# Mutating a minibinder against a cyclic nucleotide-binding domain-containing protein

The target is a cyclic nucleotide-binding domain-containing protein from Nitrososphaerota.

Target sequence: MGEIGEVMHLARSGRLIVKLSSEARPGEILVDASGKRVGKIAELIGPVKAPYASVIPMTDRTAKLVGAKVFSAGMAKPARRQRR

Starting binder: MFRLVEVYKDRTEEGIYLLIVFENDKGVLDISVFIYPDKTATIFSARFIDKNGNEKLFYSKNKGEPLKLPKGVDEEEVIEIIKENQ

Modelled complex:
Amino acid sequence: MGEIGEVMHLARSGRLIVKLSSEARPGEILVDASGKRVGKIAELIGPVKAPYASVIPMTDRTAKLVGAKVFSAGMAKPARRQRR
Amino acid sequence: MFRLVEVYKDRTEEGIYLLIVFENDKGVLDISVFIYPDKTATIFSARFIDKNGNEKLFYSKNKGEPLKLPKGVDEEEVIEIIKENQ
Repeated sequence: MGEIGEVMHLARSGRLIVKLSSEARPGEILVDASGKRVGKIAELIGPVKAPYASVIPMTDRTAKLVGAKVFSAGMAKPARRQRR
Repeated sequence: MFRLVEVYKDRTEEGIYLLIVFENDKGVLDISVFIYPDKTATIFSARFIDKNGNEKLFYSKNKGEPLKLPKGVDEEEVIEIIKENQ
């Protein structure tokens, strides 16, 4: 399962820079190891198979996330079956 | 009026991610760059975030827009920063 990357850096702009080990898409939701939301991918940078992502945070404690492993939510889209 | 305030660099075997951050009195400009092993450098985005958190996208490779940076940021200066960090 399902570790997709690591939070590398918190930019001065407030964006999280995440290194991913696999292809991802804008809008994909990232979570931490406990399933709590980390953020949403805004942009993909670099190679398709191993991109960096600029991530809009979904938590207030972003500085503590540097070094954290991230996982795909398993429901990258809001319309997944759990919403019912 | 834009002042360089941050350069973040991370290396892998696939290349180098480079984040170049400028600041002026109104906000912060992020420029995201990737440098491939053959030394080809590609700007993927340029985004300004004002003090209220409002964003303006000046460039996105994925949206096919021509490279455009805000006034006060010189493309040659960005190129020199990229060269210094290869």

All structures and binding effects described here are computed, and none has been measured.

## E6D and Y36A

The E6D/Y36A mutant is predicted to bind much worse than the starting design. On the binder's first strand, E6 hydrogen bonds to target H9 and the backbone of target R12, and also packs against that arginine. Aspartate keeps the charge but is a carbon shorter, and only grazes H9. On the third strand, binder Y36 rests on target P47, whereas alanine makes no lasting contact. Lost reach at either site could contribute, and the starting design remains the running best.

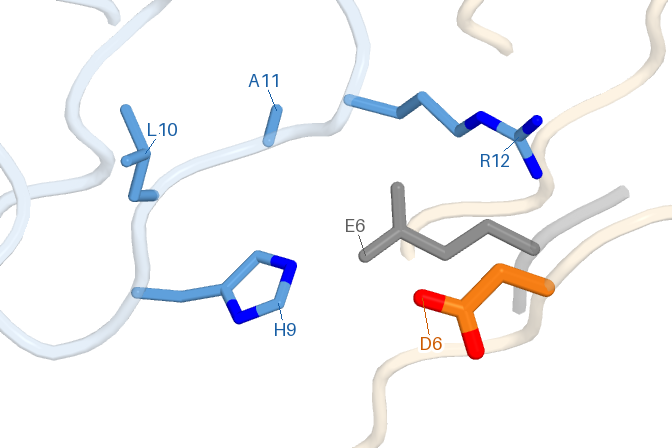
E6D beside target H9, L10, A11 and R12, with the old side chain in gray, the new one in orange and target residues in blue. Each close-up shows one of several predicted models, with close polar atoms joined by dashes; a bond that most other predictions lack is treated as absent in the text.

## D30E and F44E

Together, D30E and F44E are predicted to be strongly deleterious. Binder E30, on the third strand, keeps the aspartate's hydrogen bond to target S13, and binder E44, on the fourth, still lies against target I45 and G46. The chemistry changes, though: a carboxylate now covers a nonpolar patch in place of an aromatic ring. The cost of stripping water from that charge is a plausible explanation, although D30E may share the blame.

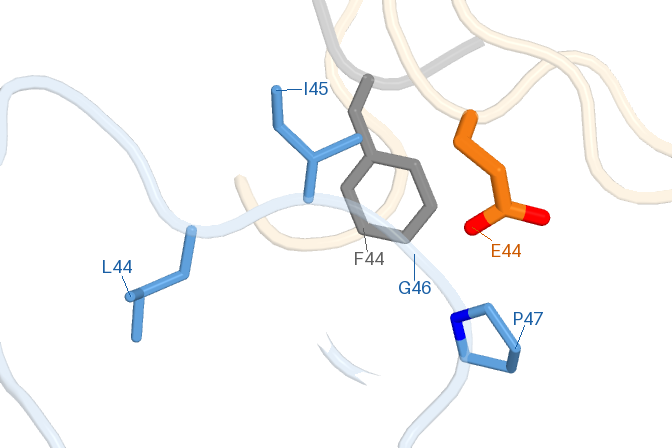
F44E with target L44, I45, G46 and P47.

## D30Q and S45K

Predicted affinity is far lower with D30Q and S45K. In the running best, binder D30 hydrogen bonds to target S13, and binder S45, on the fourth strand, to target E43. A lysine near E43 looks attractive on paper, but the mutant cannot be placed reliably on the target, so its contacts are unknown. The longer side chains may simply not fit where the short ones do.

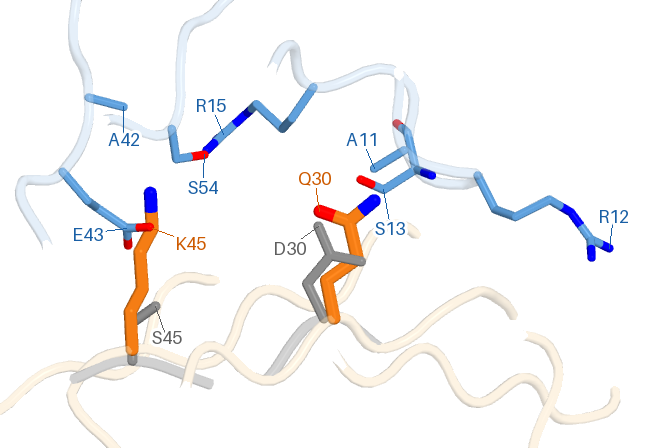
S45K and D30Q overlaid on the running best's pose, with target A11, R12, S13, R15, A42, E43 and S54.

## E6A and E23D

Combining E6A with E23D is predicted to diminish binding sharply. Both original glutamates engage target R12: binder E6 bonds to its backbone, and binder E23, on the second strand, forms a salt bridge with its side chain. Neither replacement holds a steady contact, and the binder adopts a different pose. Releasing both holds on R12 together may remove an anchor that sets the binder's orientation.

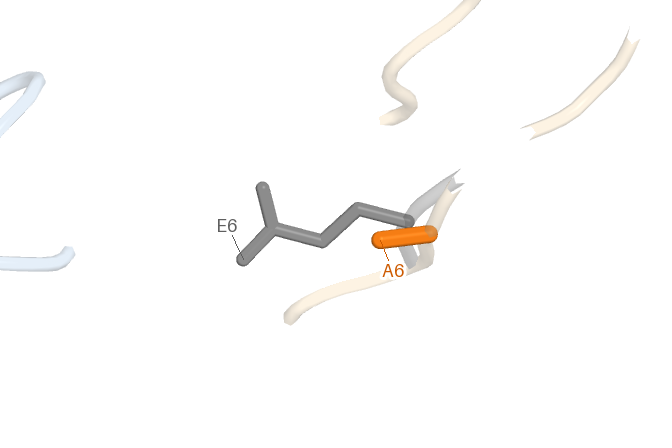
E6A with the old binder laid onto the new pose, where no target residue is near enough to draw.

## V5Q and D10Y

The mutant carrying V5Q and D10Y is predicted to bind far worse. Both sites are on the binder's first strand, where V5 leans on target R12 and D10 both hydrogen bonds to and packs against target Y52. No dependable binding mode emerges for the mutant. A bulky tyrosine might crowd Y52, but that cannot be separated from the effect of making binder position 5 polar.

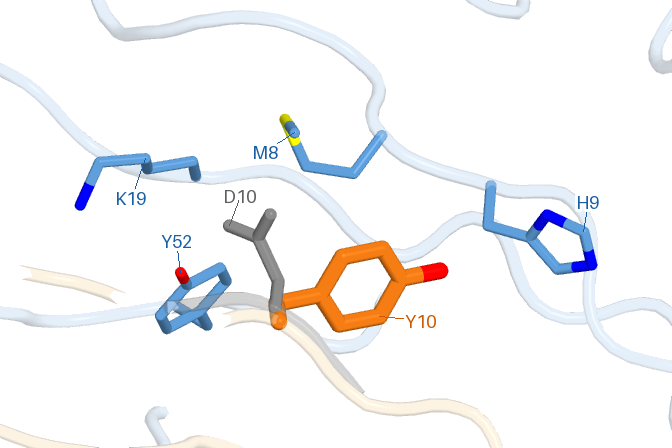
D10Y near target M8, H9, K19 and Y52.

## D30N and Y36P

D30N with Y36P is predicted to be highly deleterious. The original residues, both on the binder's third strand, contact target S13 and P47 respectively, while the mutant's placement is too uncertain to assign contacts. Asparagine removes a charge while keeping roughly the same shape. Proline removes both an aromatic ring and a backbone NH, so it could disturb the strand as well as the interface.

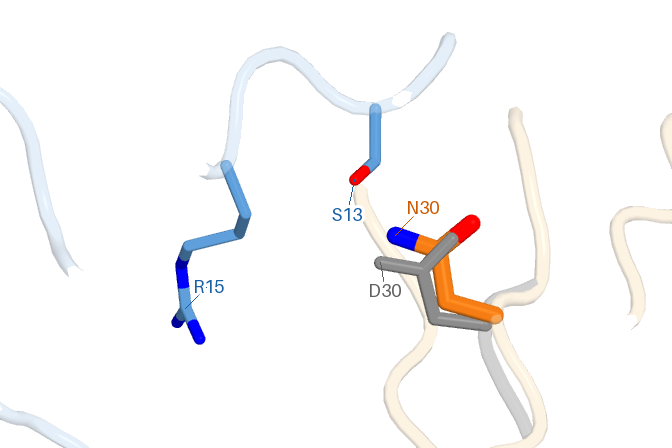
D30N superimposed on the running best's pose, next to target S13 and R15.

## D10V and R47H

The pair D10V and R47H is predicted to be roughly neutral. Binder V10 gives up the hydrogen bond to target Y52 but still packs against it. On the fourth strand, binder R47 has mixed surroundings, forming a salt bridge with target E43 while sitting near the positive charge of target R15. Histidine loses the bridge and instead hydrogen bonds to and rests against R15.

Either these changes are individually minor, or relief from repulsion offsets the lost bonds. Neither mutation is carried forward.

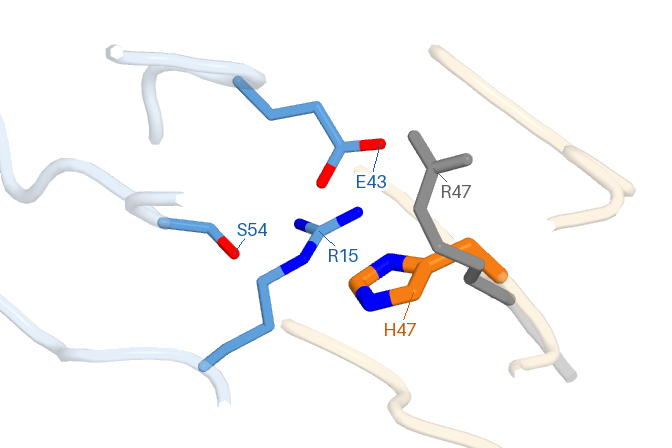
R47H among target R15, E43 and S54.

## E6R and Y8F

With E6R and Y8F, predicted affinity is much lower. Binder E6 and Y8 are neighbors on one face of the first strand, and both contact target H9. The mutant has no trustworthy pose to compare. Y8F only removes a hydroxyl, whereas E6R puts a positive charge near target R12, so repulsion is a reasonable suspect, though it is not tested alone.

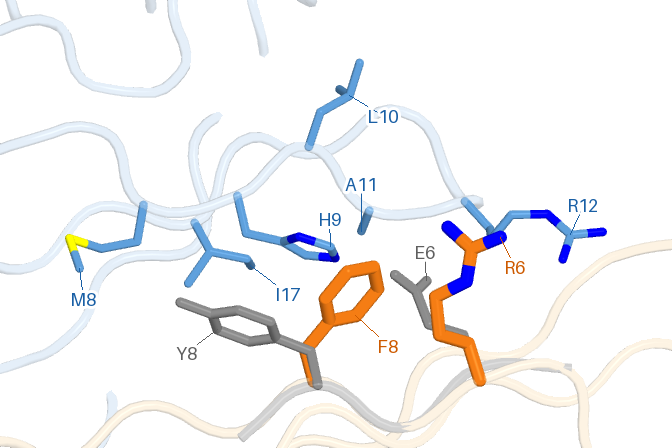
E6R and Y8F placed on the running best's pose, with target M8, H9, L10, A11, R12 and I17.

## D10E and D30K

Introducing D10E and D30K is predicted to diminish binding greatly. The binder's short aspartates, hydrogen bonded to target Y52 and S13 respectively, both become longer residues, and the complex is no longer modelled with confidence. Lysine also brings positive charge toward a target loop flanked by arginines.

Glutamate, glutamine, asparagine and lysine at binder position 30 have now all appeared in much poorer mutants. That suggests a preference for aspartate, with the caveat that each comes with a second mutation.

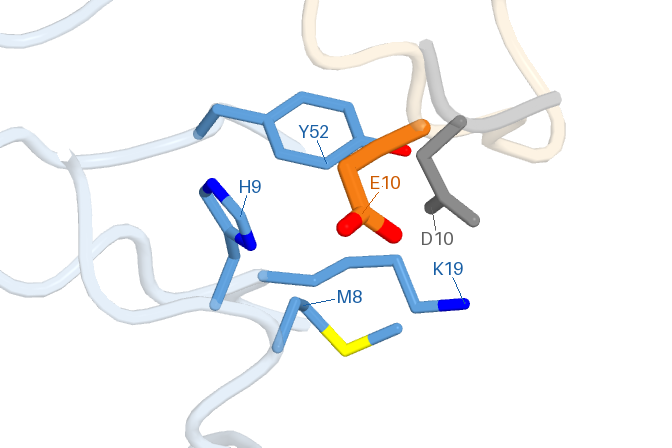
D10E overlaid on the running best's pose, beside target M8, H9, K19 and Y52.

## Y8M and Y17Q

The Y8M/Y17Q mutant is predicted to bind much worse. Binder Y8 lies against target H9, while binder Y17, on the second strand, covers a hydrophobic patch formed by target I17, I45 and Y52. With both rings gone, the binder finds no convincing position. A flexible, polar glutamine is probably a poor cover for that patch, and methionine may match H9 less well than a flat ring does.

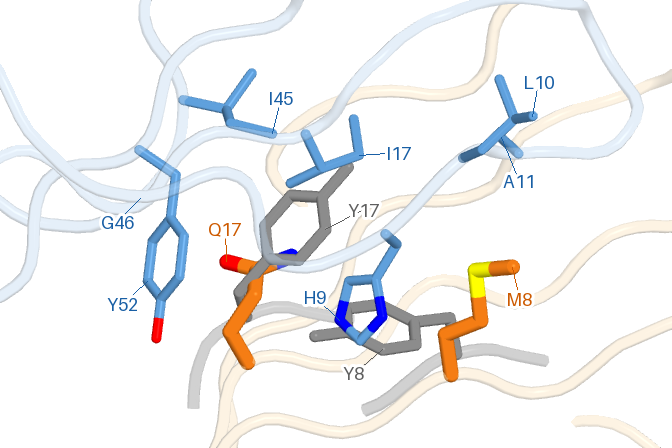
Y17Q and Y8M with target H9, L10, A11, I17, I45, G46 and Y52.

## Y17I and L19K

Y17I plus L19K is predicted to be severely deleterious. Binder L19 sits beside Y17 on the second strand, and both touch target I17. The mutant's pose is too uncertain to read, leaving only a chemical argument: isoleucine at least stays hydrophobic, whereas lysine would press a charge against a nonpolar surface. The starting design is still the running best.

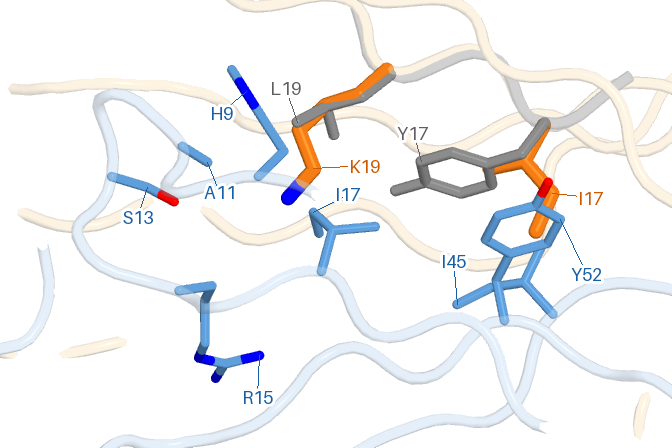
L19K and Y17I laid onto the running best's pose, with target H9, A11, S13, R15, I17, I45 and Y52.

## Y17F and R47V

Y17F and R47V together are predicted to boost binding. Binder F17 covers target I17, I45 and Y52 just as tyrosine does, so that packing does not need the hydroxyl. Binder V47 only brushes target R15, dropping both the arginine's salt bridge to target E43 and its close approach to a like charge. Nearby, binder S45 trades its hydrogen bond to E43 for packing.

Removing the repulsion may be worth more than the bridge, although the earlier mutant containing R47H is only neutral and neither mutation here is isolated. Both are carried into the new running best.

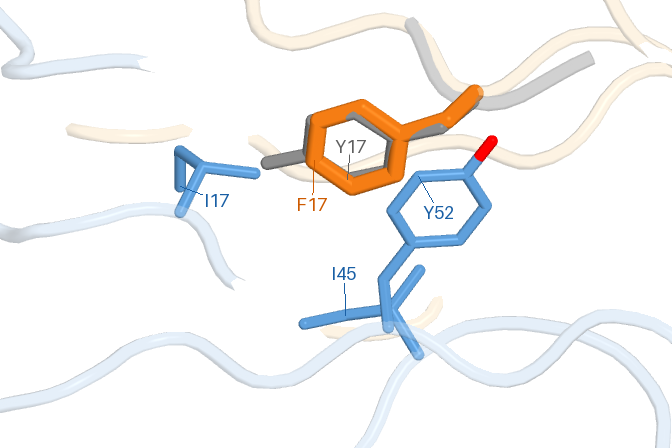
Y17F against target I17, I45 and Y52.

## Y8H and F34A

Against this new running best, Y8H with F34A gives a far lower predicted affinity. Binder H8 keeps the contact with target H9. On the third strand, binder F34 spans target G46, P47 and A50, while alanine reaches only G46 and P47. Elsewhere, binder D10 loses a salt bridge to target K19, and binder N62 loses a hydrogen bond to the backbone of target L44. Removing the large ring plausibly loosens the fit along this target loop, though Y8H may also contribute.

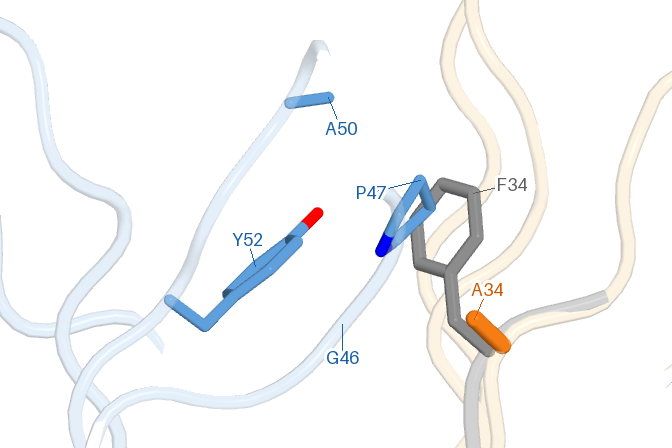
F34A with target G46, P47, A50 and Y52.

## F17Y and V28F

The combination of F17Y and V28F is predicted to be beneficial. Restoring binder Y17 preserves the packing against target I17, I45 and Y52. On the third strand, binder V28 touches only target S13, whereas phenylalanine extends to target R12 as well. Binder F34 also regains its contact with Y52, while binder V5 loses touch with R12.

An aromatic ring can lie favorably along an arginine, making V28F the more obvious explanation, but the returning hydroxyl could matter too. This mutant becomes the running best, with R47V retained.

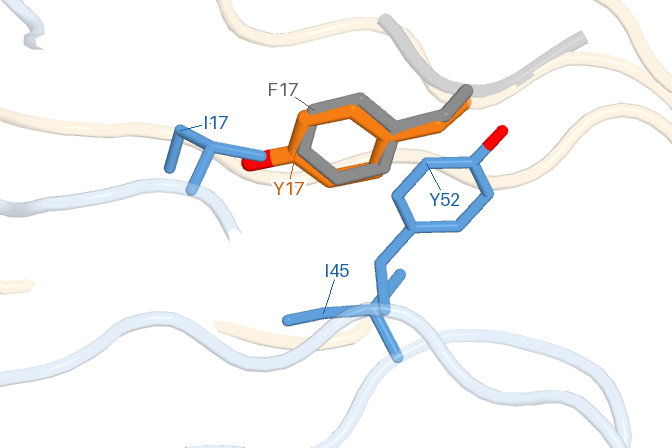
F17Y alongside target I17, I45 and Y52.

## E6T and Y17L

Predicted affinity is essentially unchanged by E6T and Y17L. Binder T6 loses the glutamate's hydrogen bonds to target H9 and R12 and scarcely reaches the latter. Binder L17 keeps target I45 and Y52 but lets go of target I17.

The contacts do not explain why these losses cost so little. The result does show that binder E6 is replaceable in this background, so the earlier poor mutants at that position cannot simply be blamed on its missing hydrogen bonds. The running best keeps E6 and Y17.

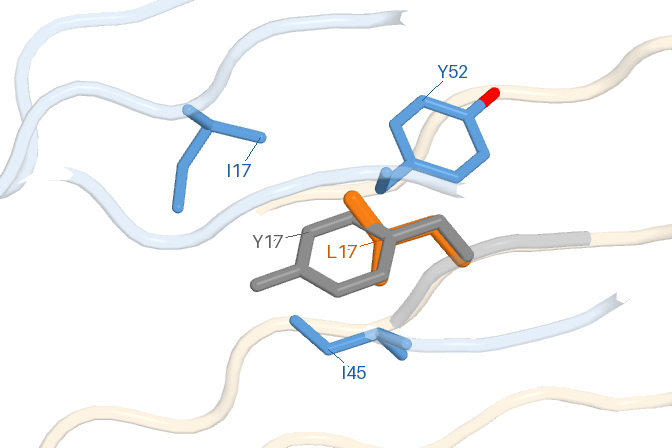
Y17L facing target I17, I45 and Y52.

## F44L and E55K

The F44L/E55K mutant is predicted to bind worse. Binder L44 retains target G46 but loses the phenylalanine's contact with target I45. On the fifth strand, binder E55 forms a salt bridge with target R15 and packs against target I56. Lysine bridges to target E43 instead, at the price of sitting close to R15.

This recreates the mixed charge environment of the original binder R47. That repulsion, the reduced hydrophobic cover, or both may account for the decline, and neither mutation is kept.

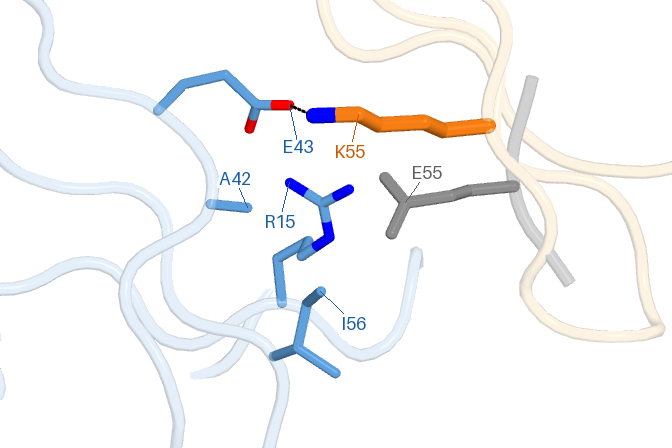
E55K near target R15, A42, E43 and I56.

## The final design and what the target wants

The best design overall differs from the start by V28F and R47V. It is predicted to bind far better than the starting binder, and its interface is modelled with confidence.

Final binder: MFRLVEVYKDRTEEGIYLLIVFENDKGFLDISVFIYPDKTATIFSAVFIDKNGNEKLFYSKNKGEPLKLPKGVDEEEVIEIIKENQ

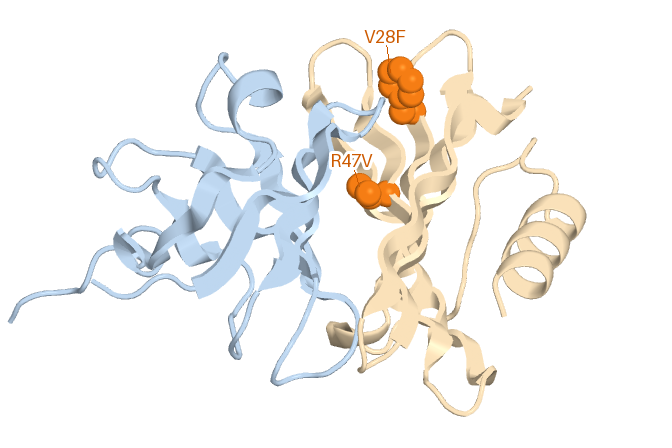
The whole final complex, with the target in pale blue, the binder in pale orange and the V28F and R47V side chains as orange spheres.

The predictions favor a binder sheet that lays hydrophobic side chains over target I17, I45, Y52 and the G46–P47 loop. Binder Y17, L19, F34, Y36 and F44 supply that cover. Position 17 appears to accept tyrosine, phenylalanine or leucine, while mutants that shrink the rings at 34, 36 or 44, or put a charge at 19 or 44, all fare worse.

Around target R12 and S13, the favored binder has an aromatic residue at 28, a glutamate at 23 long enough for the salt bridge, and aspartate at 30. Binder Y8 covers target H9, and the hydrogen bonds from binder E6 and D10 seem negotiable, although several replacements there appear in much poorer mutants.

Near target R15, the predictions favor a small, uncharged residue at binder position 47 and glutamate at 55. They disfavor positive side chains near target R12 or R15, even when a salt bridge to target E43 is on offer. Because every mutant changes two residues, each of these single-position preferences remains an inference.